Changes to a minibinder for a Streptomyces dehydratase

The starting design is a 93-residue minibinder that lays its second and third helices against a mostly helical surface of its target, 4a-hydroxytetrahydrobiopterin dehydratase from an unclassified Streptomyces. All structures and binding outcomes here are a computational model's predictions, not experimental observations.

Target sequence: MPSEPLSQKEIEDRLRELPGWSFEDDRIHRTYRLGSHRAAGAFVAHVCVVQDELNHHSDLTLGYDTVRLAVNSHDAGGRVTEKDFALAERVQALAPAHGAH

Starting design: RRLTPEERERLRRELERLRELFEKFKRLIEELGDPELLEEAQVLAEVFEYILDTFAEKIRSGRGFDYENSFDSLRASLTQWIDRMEESIRRSQ

Co-folded model of the target and the binder:
């Protein structure tokens, strides 16, 4: 199913429901902070499984106790689509189990 | 900010229910035939066990923490995966 790029206004509207997520450079992104390096690693492992389940993958950066996700949709010309928000919503839902904030 | 003894006991009971759900998750792994799903589930088993151990430690320490949101988040992840695994097992029969 083709993904339709979202307008700037649509992106802004959706971000109101995703505290901590921002739009920049045609990507939505967030950095999560974890309580330890081990916790950041566990969070990354969980996110990777979700991304494979959705068949939609972000640019993930693991720091010492942080994880940054940045994502858009290559099949929509590198623009943000509903698939990017679906991923962000799934990550936001699983984050509290990890103590990610 | 510290948990009362009553809050700690309630949280221990809720954690035990999460552990029971995790035991079901682990039992389903033994029935999976799909190798890709099996690999994913095995990764998550380690992740979920780590999270549960972390919850136990926080309760033992007596510190205040957003237990409700964290427990709900783990429960949702476990339930979603249990449903996915059960469907995979049904399709293989």

On binder helix 2, Glu40, Val43, Leu44 and Val47 cover the target's His46 and Val49, while Tyr50 and Ile51 extend the packing. On binder helix 3, Ser70 and Ser73 hydrogen-bond to the target's backbone, Gln80 hydrogen-bonds to target Arg90, and Arg84 forms a salt bridge with target Glu53. Below, residues are the binder's unless assigned to the target. Each variant is built from and compared with the current lead, initially the starting design.

1. What does E40Y/L44Y/S70F do? Result: The variant ranks far lower. Aromatic rings replace Glu40 and Leu44, both against target Val49, and Ser70, which bonded to the backbone of target Pro96. The model cannot place the binder reliably. Crowding is plausible, but no single change can be blamed.

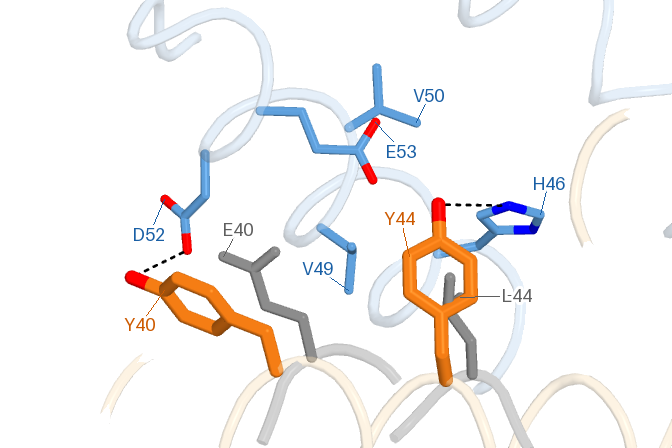
E40Y/L44Y near target His46, Val49 and Asp52, with old side chains gray, new ones orange and target residues blue. Here and below, any dashes link polar atoms that lie close in one sampled model; the text goes by what most predictions agree on, which may be fewer bonds.

2. How does L44E/V47L fare? Result: It is much less likely to bind, by the model. Leu44 and Val47 both rested against target His46, and no dependable arrangement remains. A charge beside the nonpolar target Val49 may be costly, as may extra bulk at position 47.

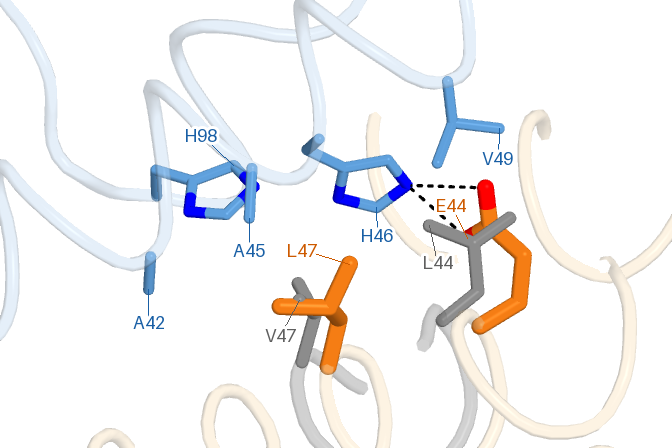
L44E/V47L beside target Ala45, His46 and Val49.

3. What follows from S77N? Result: The predicted effect is negative. Serine and asparagine alike only graze target His46 and Leu94, so the contacts do not explain the drop.

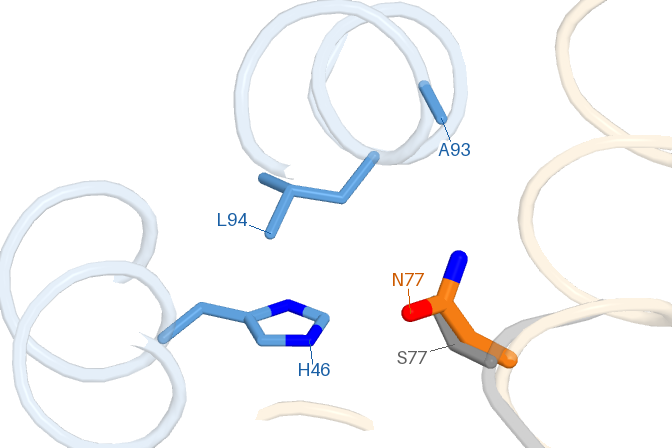
S77N with target His46, Ala93 and Leu94.

4. Where does Y50A/F55Y rank? Result: It ranks far lower, with no trustworthy placement. Tyr50 lay against target Arg38, Ala39 and Ala42, whereas Phe55 scarcely reached target Ala97. Removing the broad ring at position 50 may cost packing, though the two changes are not separated.

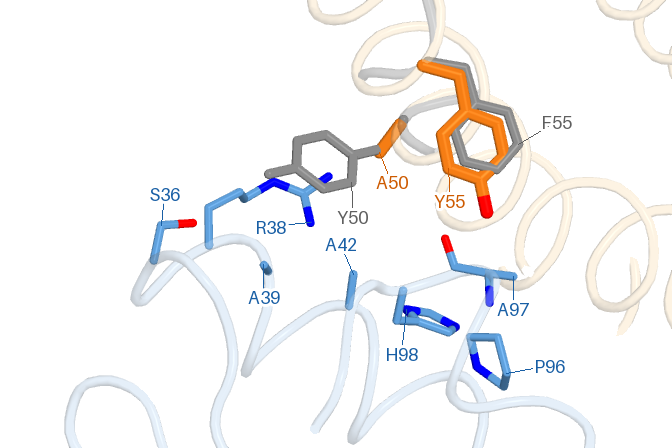
Y50A/F55Y laid onto the earlier pose, near target Arg38, Ala39, Ala42 and Ala97.

5. What is the effect of S77E? Result: The variant is a better predicted binder and becomes the current lead. Where serine hardly reached, glutamate packs against target His46 and Leu94 and hydrogen-bonds to that histidine. Its length probably carries an acceptor across a gap that serine and asparagine cannot span.

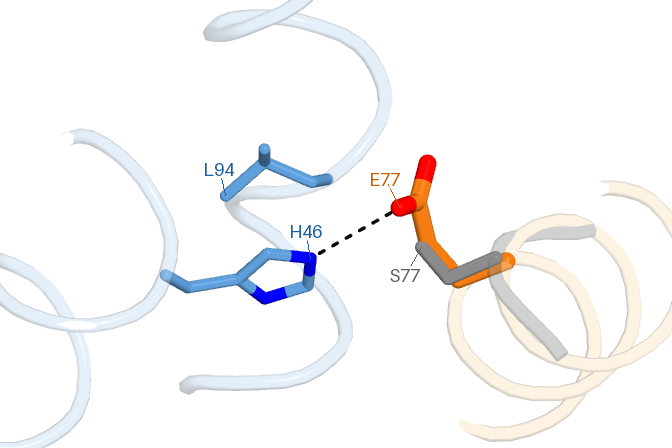
S77E beside target His46 and Leu94.

6. How does L44W compare? Result: It is expected to be a much weaker binder. Leucine fitted against target His46 and Val49, but with tryptophan the model finds no convincing complex. Both are hydrophobic, so size or shape is the likely problem.

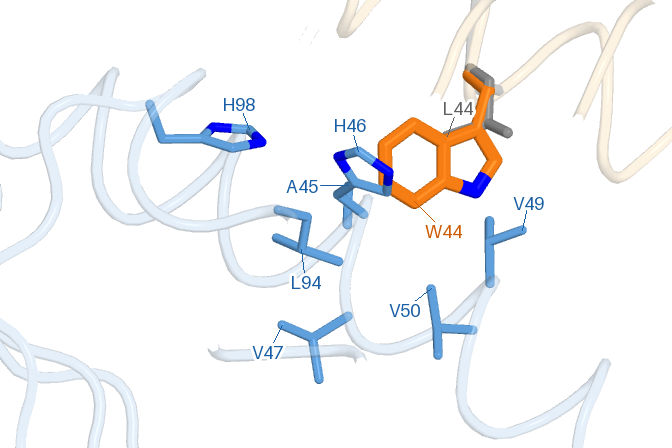
L44W laid onto the earlier pose, among target His46, Val49, Val50 and Leu94.

7. What happens with I51V/R84K? Result: The ranking is essentially unchanged, and neither change is kept. The shorter Val51 retains packing with target Ala97 but loses it with target His98. Lys84 preserves the salt bridge to target Glu53, suggesting that either positive side chain serves.

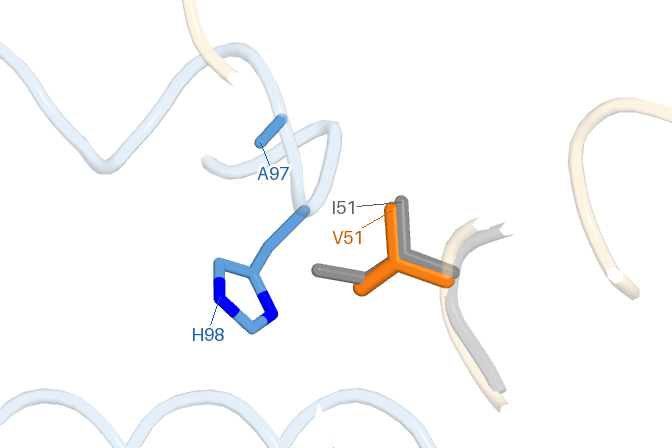
I51V beside target Ala97 and His98.

8. What does E40R/L44F/W81M do? Result: The predicted effect is strongly negative. All three original residues packed against target Val49, and their replacements merely brush it. Asn69 and Ser70 also lose their hold on target Pro96. New contacts with target Ala45 and Ala97 apparently fail to compensate.

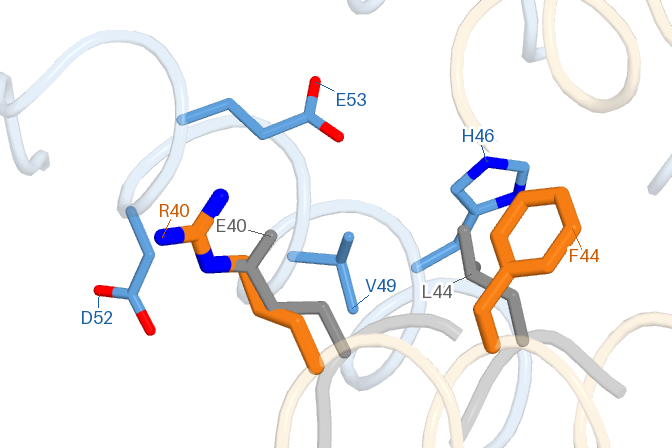
E40R/L44F near target His46, Val49, Asp52 and Glu53.

9. How does L44I/S73L/Q80R fare? Result: It ranks far lower, and its placement is uncertain. Leucine lacks the hydroxyl that Ser73 offered the backbone of target Ala93, Leu94 and Ala97. Isoleucine changes the shape at position 44, and arginine puts positive charge near target Arg90, which Gln80 only skims in the current lead. Any of these could contribute.

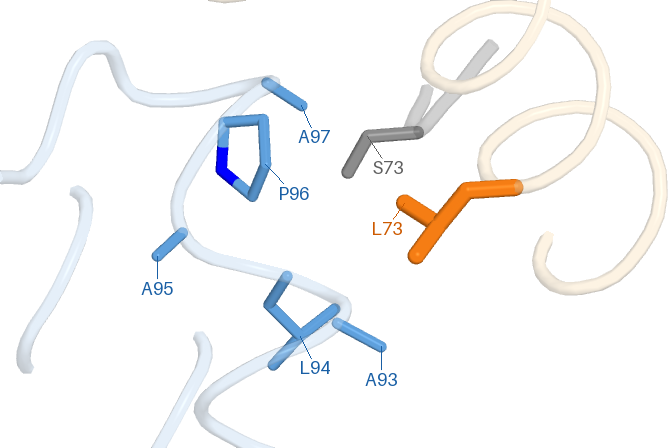
S73L beside the target stretch from Ala93 to Ala97.

10. Where does Y50F/I51V rank? Result: It is about level with the current lead, which stays. Phe50 covers target Arg38, Ala39 and Ala42 as tyrosine did, while Val51 makes only slight contact with target Ala97 and His98. Here the ring packs without its hydroxyl.

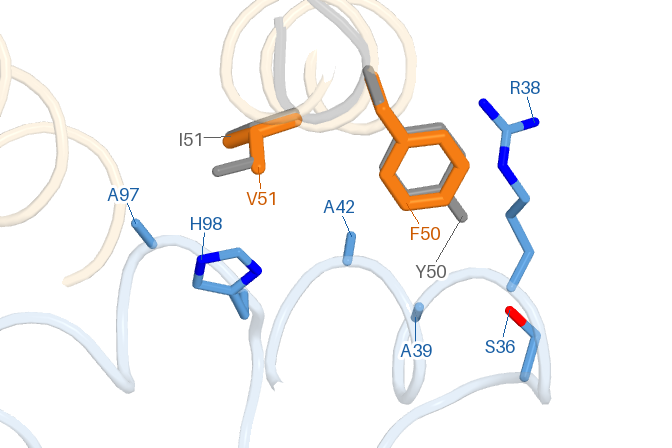
Y50F/I51V with target Arg38, Ala39, Ala42, Ala97 and His98.

11. What follows from S70F alone? Result: The variant is a poorer predicted binder. A hydrogen bond to the backbone of target Pro96 gives way to packing of Phe70 and Leu74 against target Ala97, and Val47 loses contact with target His46. The bulky ring may shift how the binder sits.

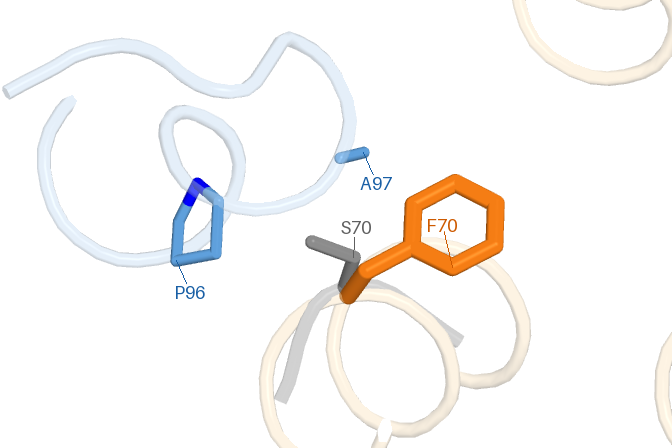
S70F next to target Pro96 and Ala97.

12. What is the effect of E77K? Result: By the model, binding is much less likely. Lysine gives up glutamate's contacts with target His46 and Leu94 and lies against target Val49, which Glu40 and Val43 no longer cover. Its positive tip cannot accept a hydrogen bond, probably a poor match for this site.

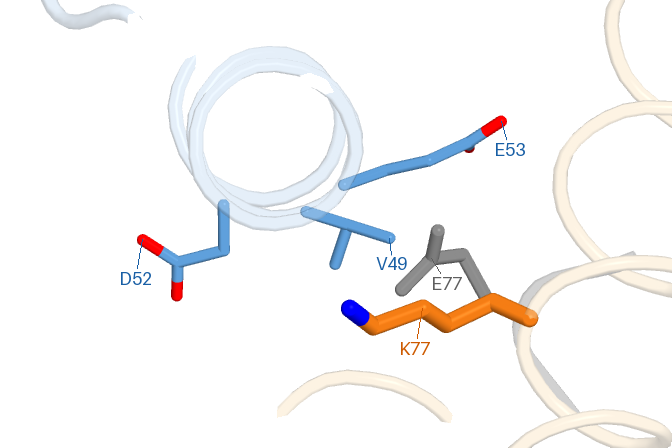
E77K near target Val49, Asp52 and Glu53, with the old binder laid onto the new pose.

13. How does L44Q compare? Result: It ranks far lower. Gln44 gains a hydrogen bond to target His46, but neither it nor Glu40 now packs against target Val49. An added polar bond seems a poor exchange for leucine's nonpolar fit.

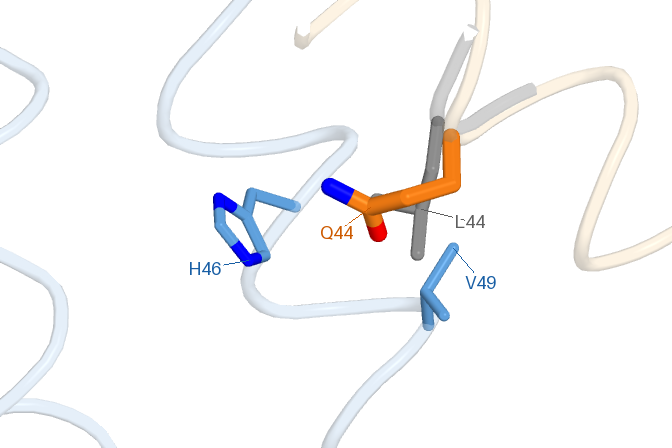
L44Q beside target His46 and Val49.

14. What happens with V47I/L74Q/E77D? Result: A much weaker binder is expected. Ile47 adds contact with target Ala45, and position 74 remains marginal. Asp77 still bonds to target His46 but loses glutamate's packing, and Ser73 loses its bond to target Leu94. Aspartate's shorter reach is a plausible cause, though it is not tested alone.

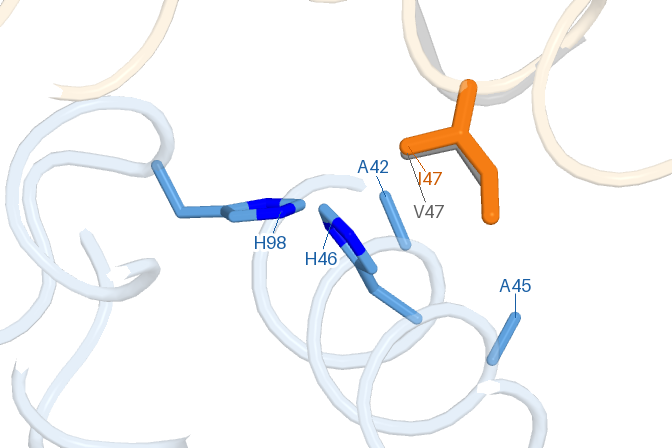
V47I among target Ala42, Ala45, His46 and His98.

15. What does Y50F do alone? Result: The predicted effect is strongly negative. Tyrosine covered target Arg38, Ala39 and Ala42, and the variant has no reliable placement. Since Y50F/I51V was neutral, the hydroxyl cannot simply be essential, and the contacts leave the difference unexplained.

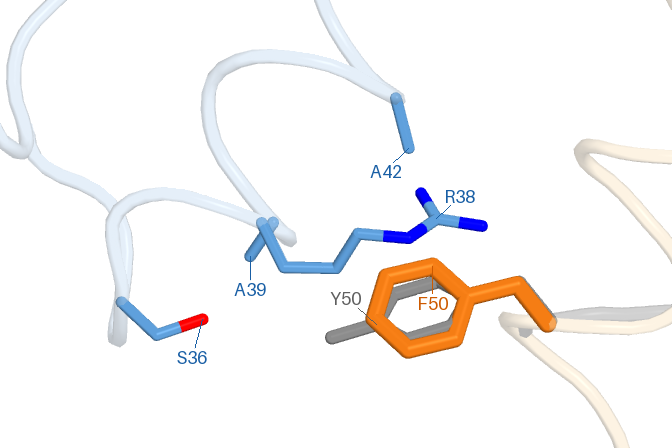
Y50F laid onto the earlier pose, beside target Ser36, Arg38, Ala39 and Ala42.

16. How does V43T/Q80H fare? Result: It ranks far higher and becomes the current lead. Thr43 keeps valine's contact with target Val49. His80 packs against target Glu53 and Arg90, which glutamine only skimmed, and hydrogen-bonds to the former. Glu77 also gains a salt bridge to target Arg90, and Trp81 reaches target Glu53. A polar ring may suit this charged patch, although neither change is isolated.

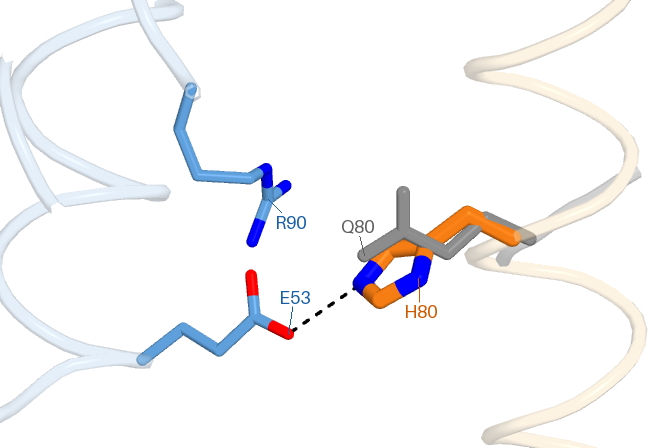
Q80H with target Glu53 and Arg90.

17. What follows from E40L/E68D? Result: The predicted effect is neutral, and the changes are not carried forward. Leu40 rests against target Val49 as glutamate did, suggesting that either side chain's carbons suffice. Position 68 has no lasting target contact before or after.

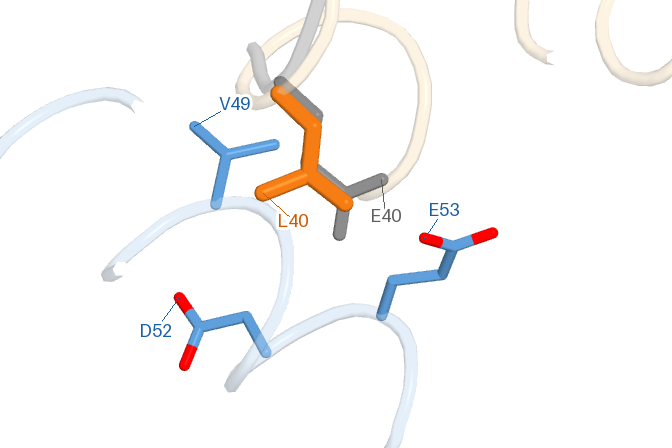
E40L near target Val49, Asp52 and Glu53.

18. What is the effect of S73Y? Result: The variant is a far poorer predicted binder. Tyrosine touches target Ala93 and Pro96 but loses serine's hydrogen bonds to the backbone, and Asn69 parts from target Pro96. A hydroxyl on a long ring probably cannot tuck into the same small space.

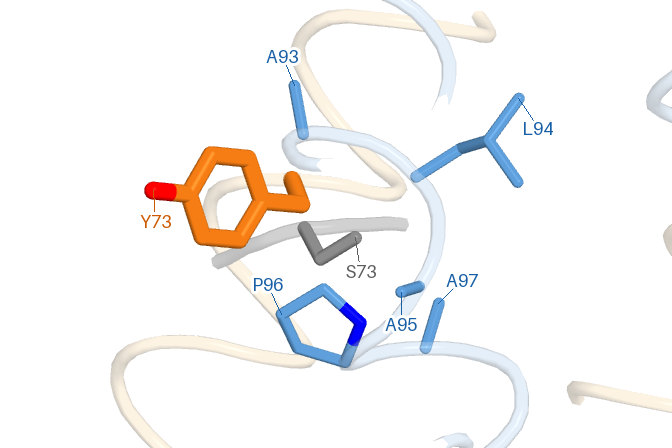
S73Y beside target Ala93, Leu94, Pro96 and Ala97.

19. How does E36K/S70A/R84K compare? Result: It is more likely to bind, by the model, and becomes the current lead. Lys36 brushes target Asp52 and Glu53, where glutamate made no steady contact, and may complement their charge. Ala70 gives up the bond to target Pro96, while Lys84 keeps its salt bridge. Elsewhere, Phe65 meets target Gly99 and His80 gains a hydrogen bond to target Arg90. No one change can be credited.

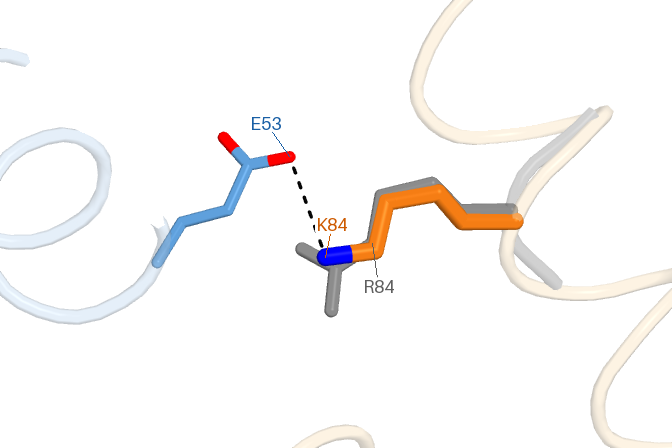
R84K beside target Glu53.

The best design overall carries E36K/V43T/S70A/S77E/Q80H/R84K. It ranks far higher than the starting design, and its interface is predicted with confidence.

Final design: RRLTPEERERLRRELERLRELFEKFKRLIEELGDPKLLEEAQTLAEVFEYILDTFAEKIRSGRGFDYENAFDSLRAELTHWIDKMEESIRRSQ

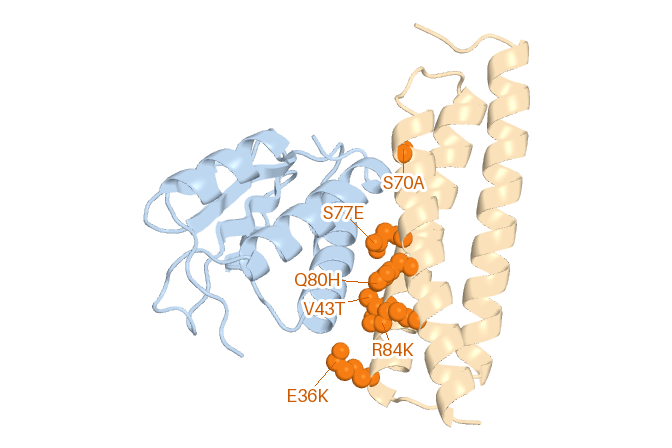
The final complex, with the target pale blue, the binder pale orange and side chains that differ from the start as orange spheres.

What does this target want from a binder? On helix 2, the predictions favor closely fitted packing, with Leu44 against target His46 and Val49, Val47 beside it, and Tyr50 over target Arg38, Ala39 and Ala42. Every variant replacing Leu44 ranks far lower, although only tryptophan and glutamine are tested alone. Positions 40, 43 and 51 appear more tolerant.

On helix 3, they favor polar side chains of suitable reach: a small Ser73 against the target's backbone, Glu77 reaching target His46 and Arg90, His80 bridging target Glu53 and Arg90, and lysine or arginine at position 84 for target Glu53. They argue against bulky rings at binder positions 44, 70 and 73, a polar residue at 44, a shorter or positive side chain at 77, and assuming that phenylalanine can safely replace Tyr50.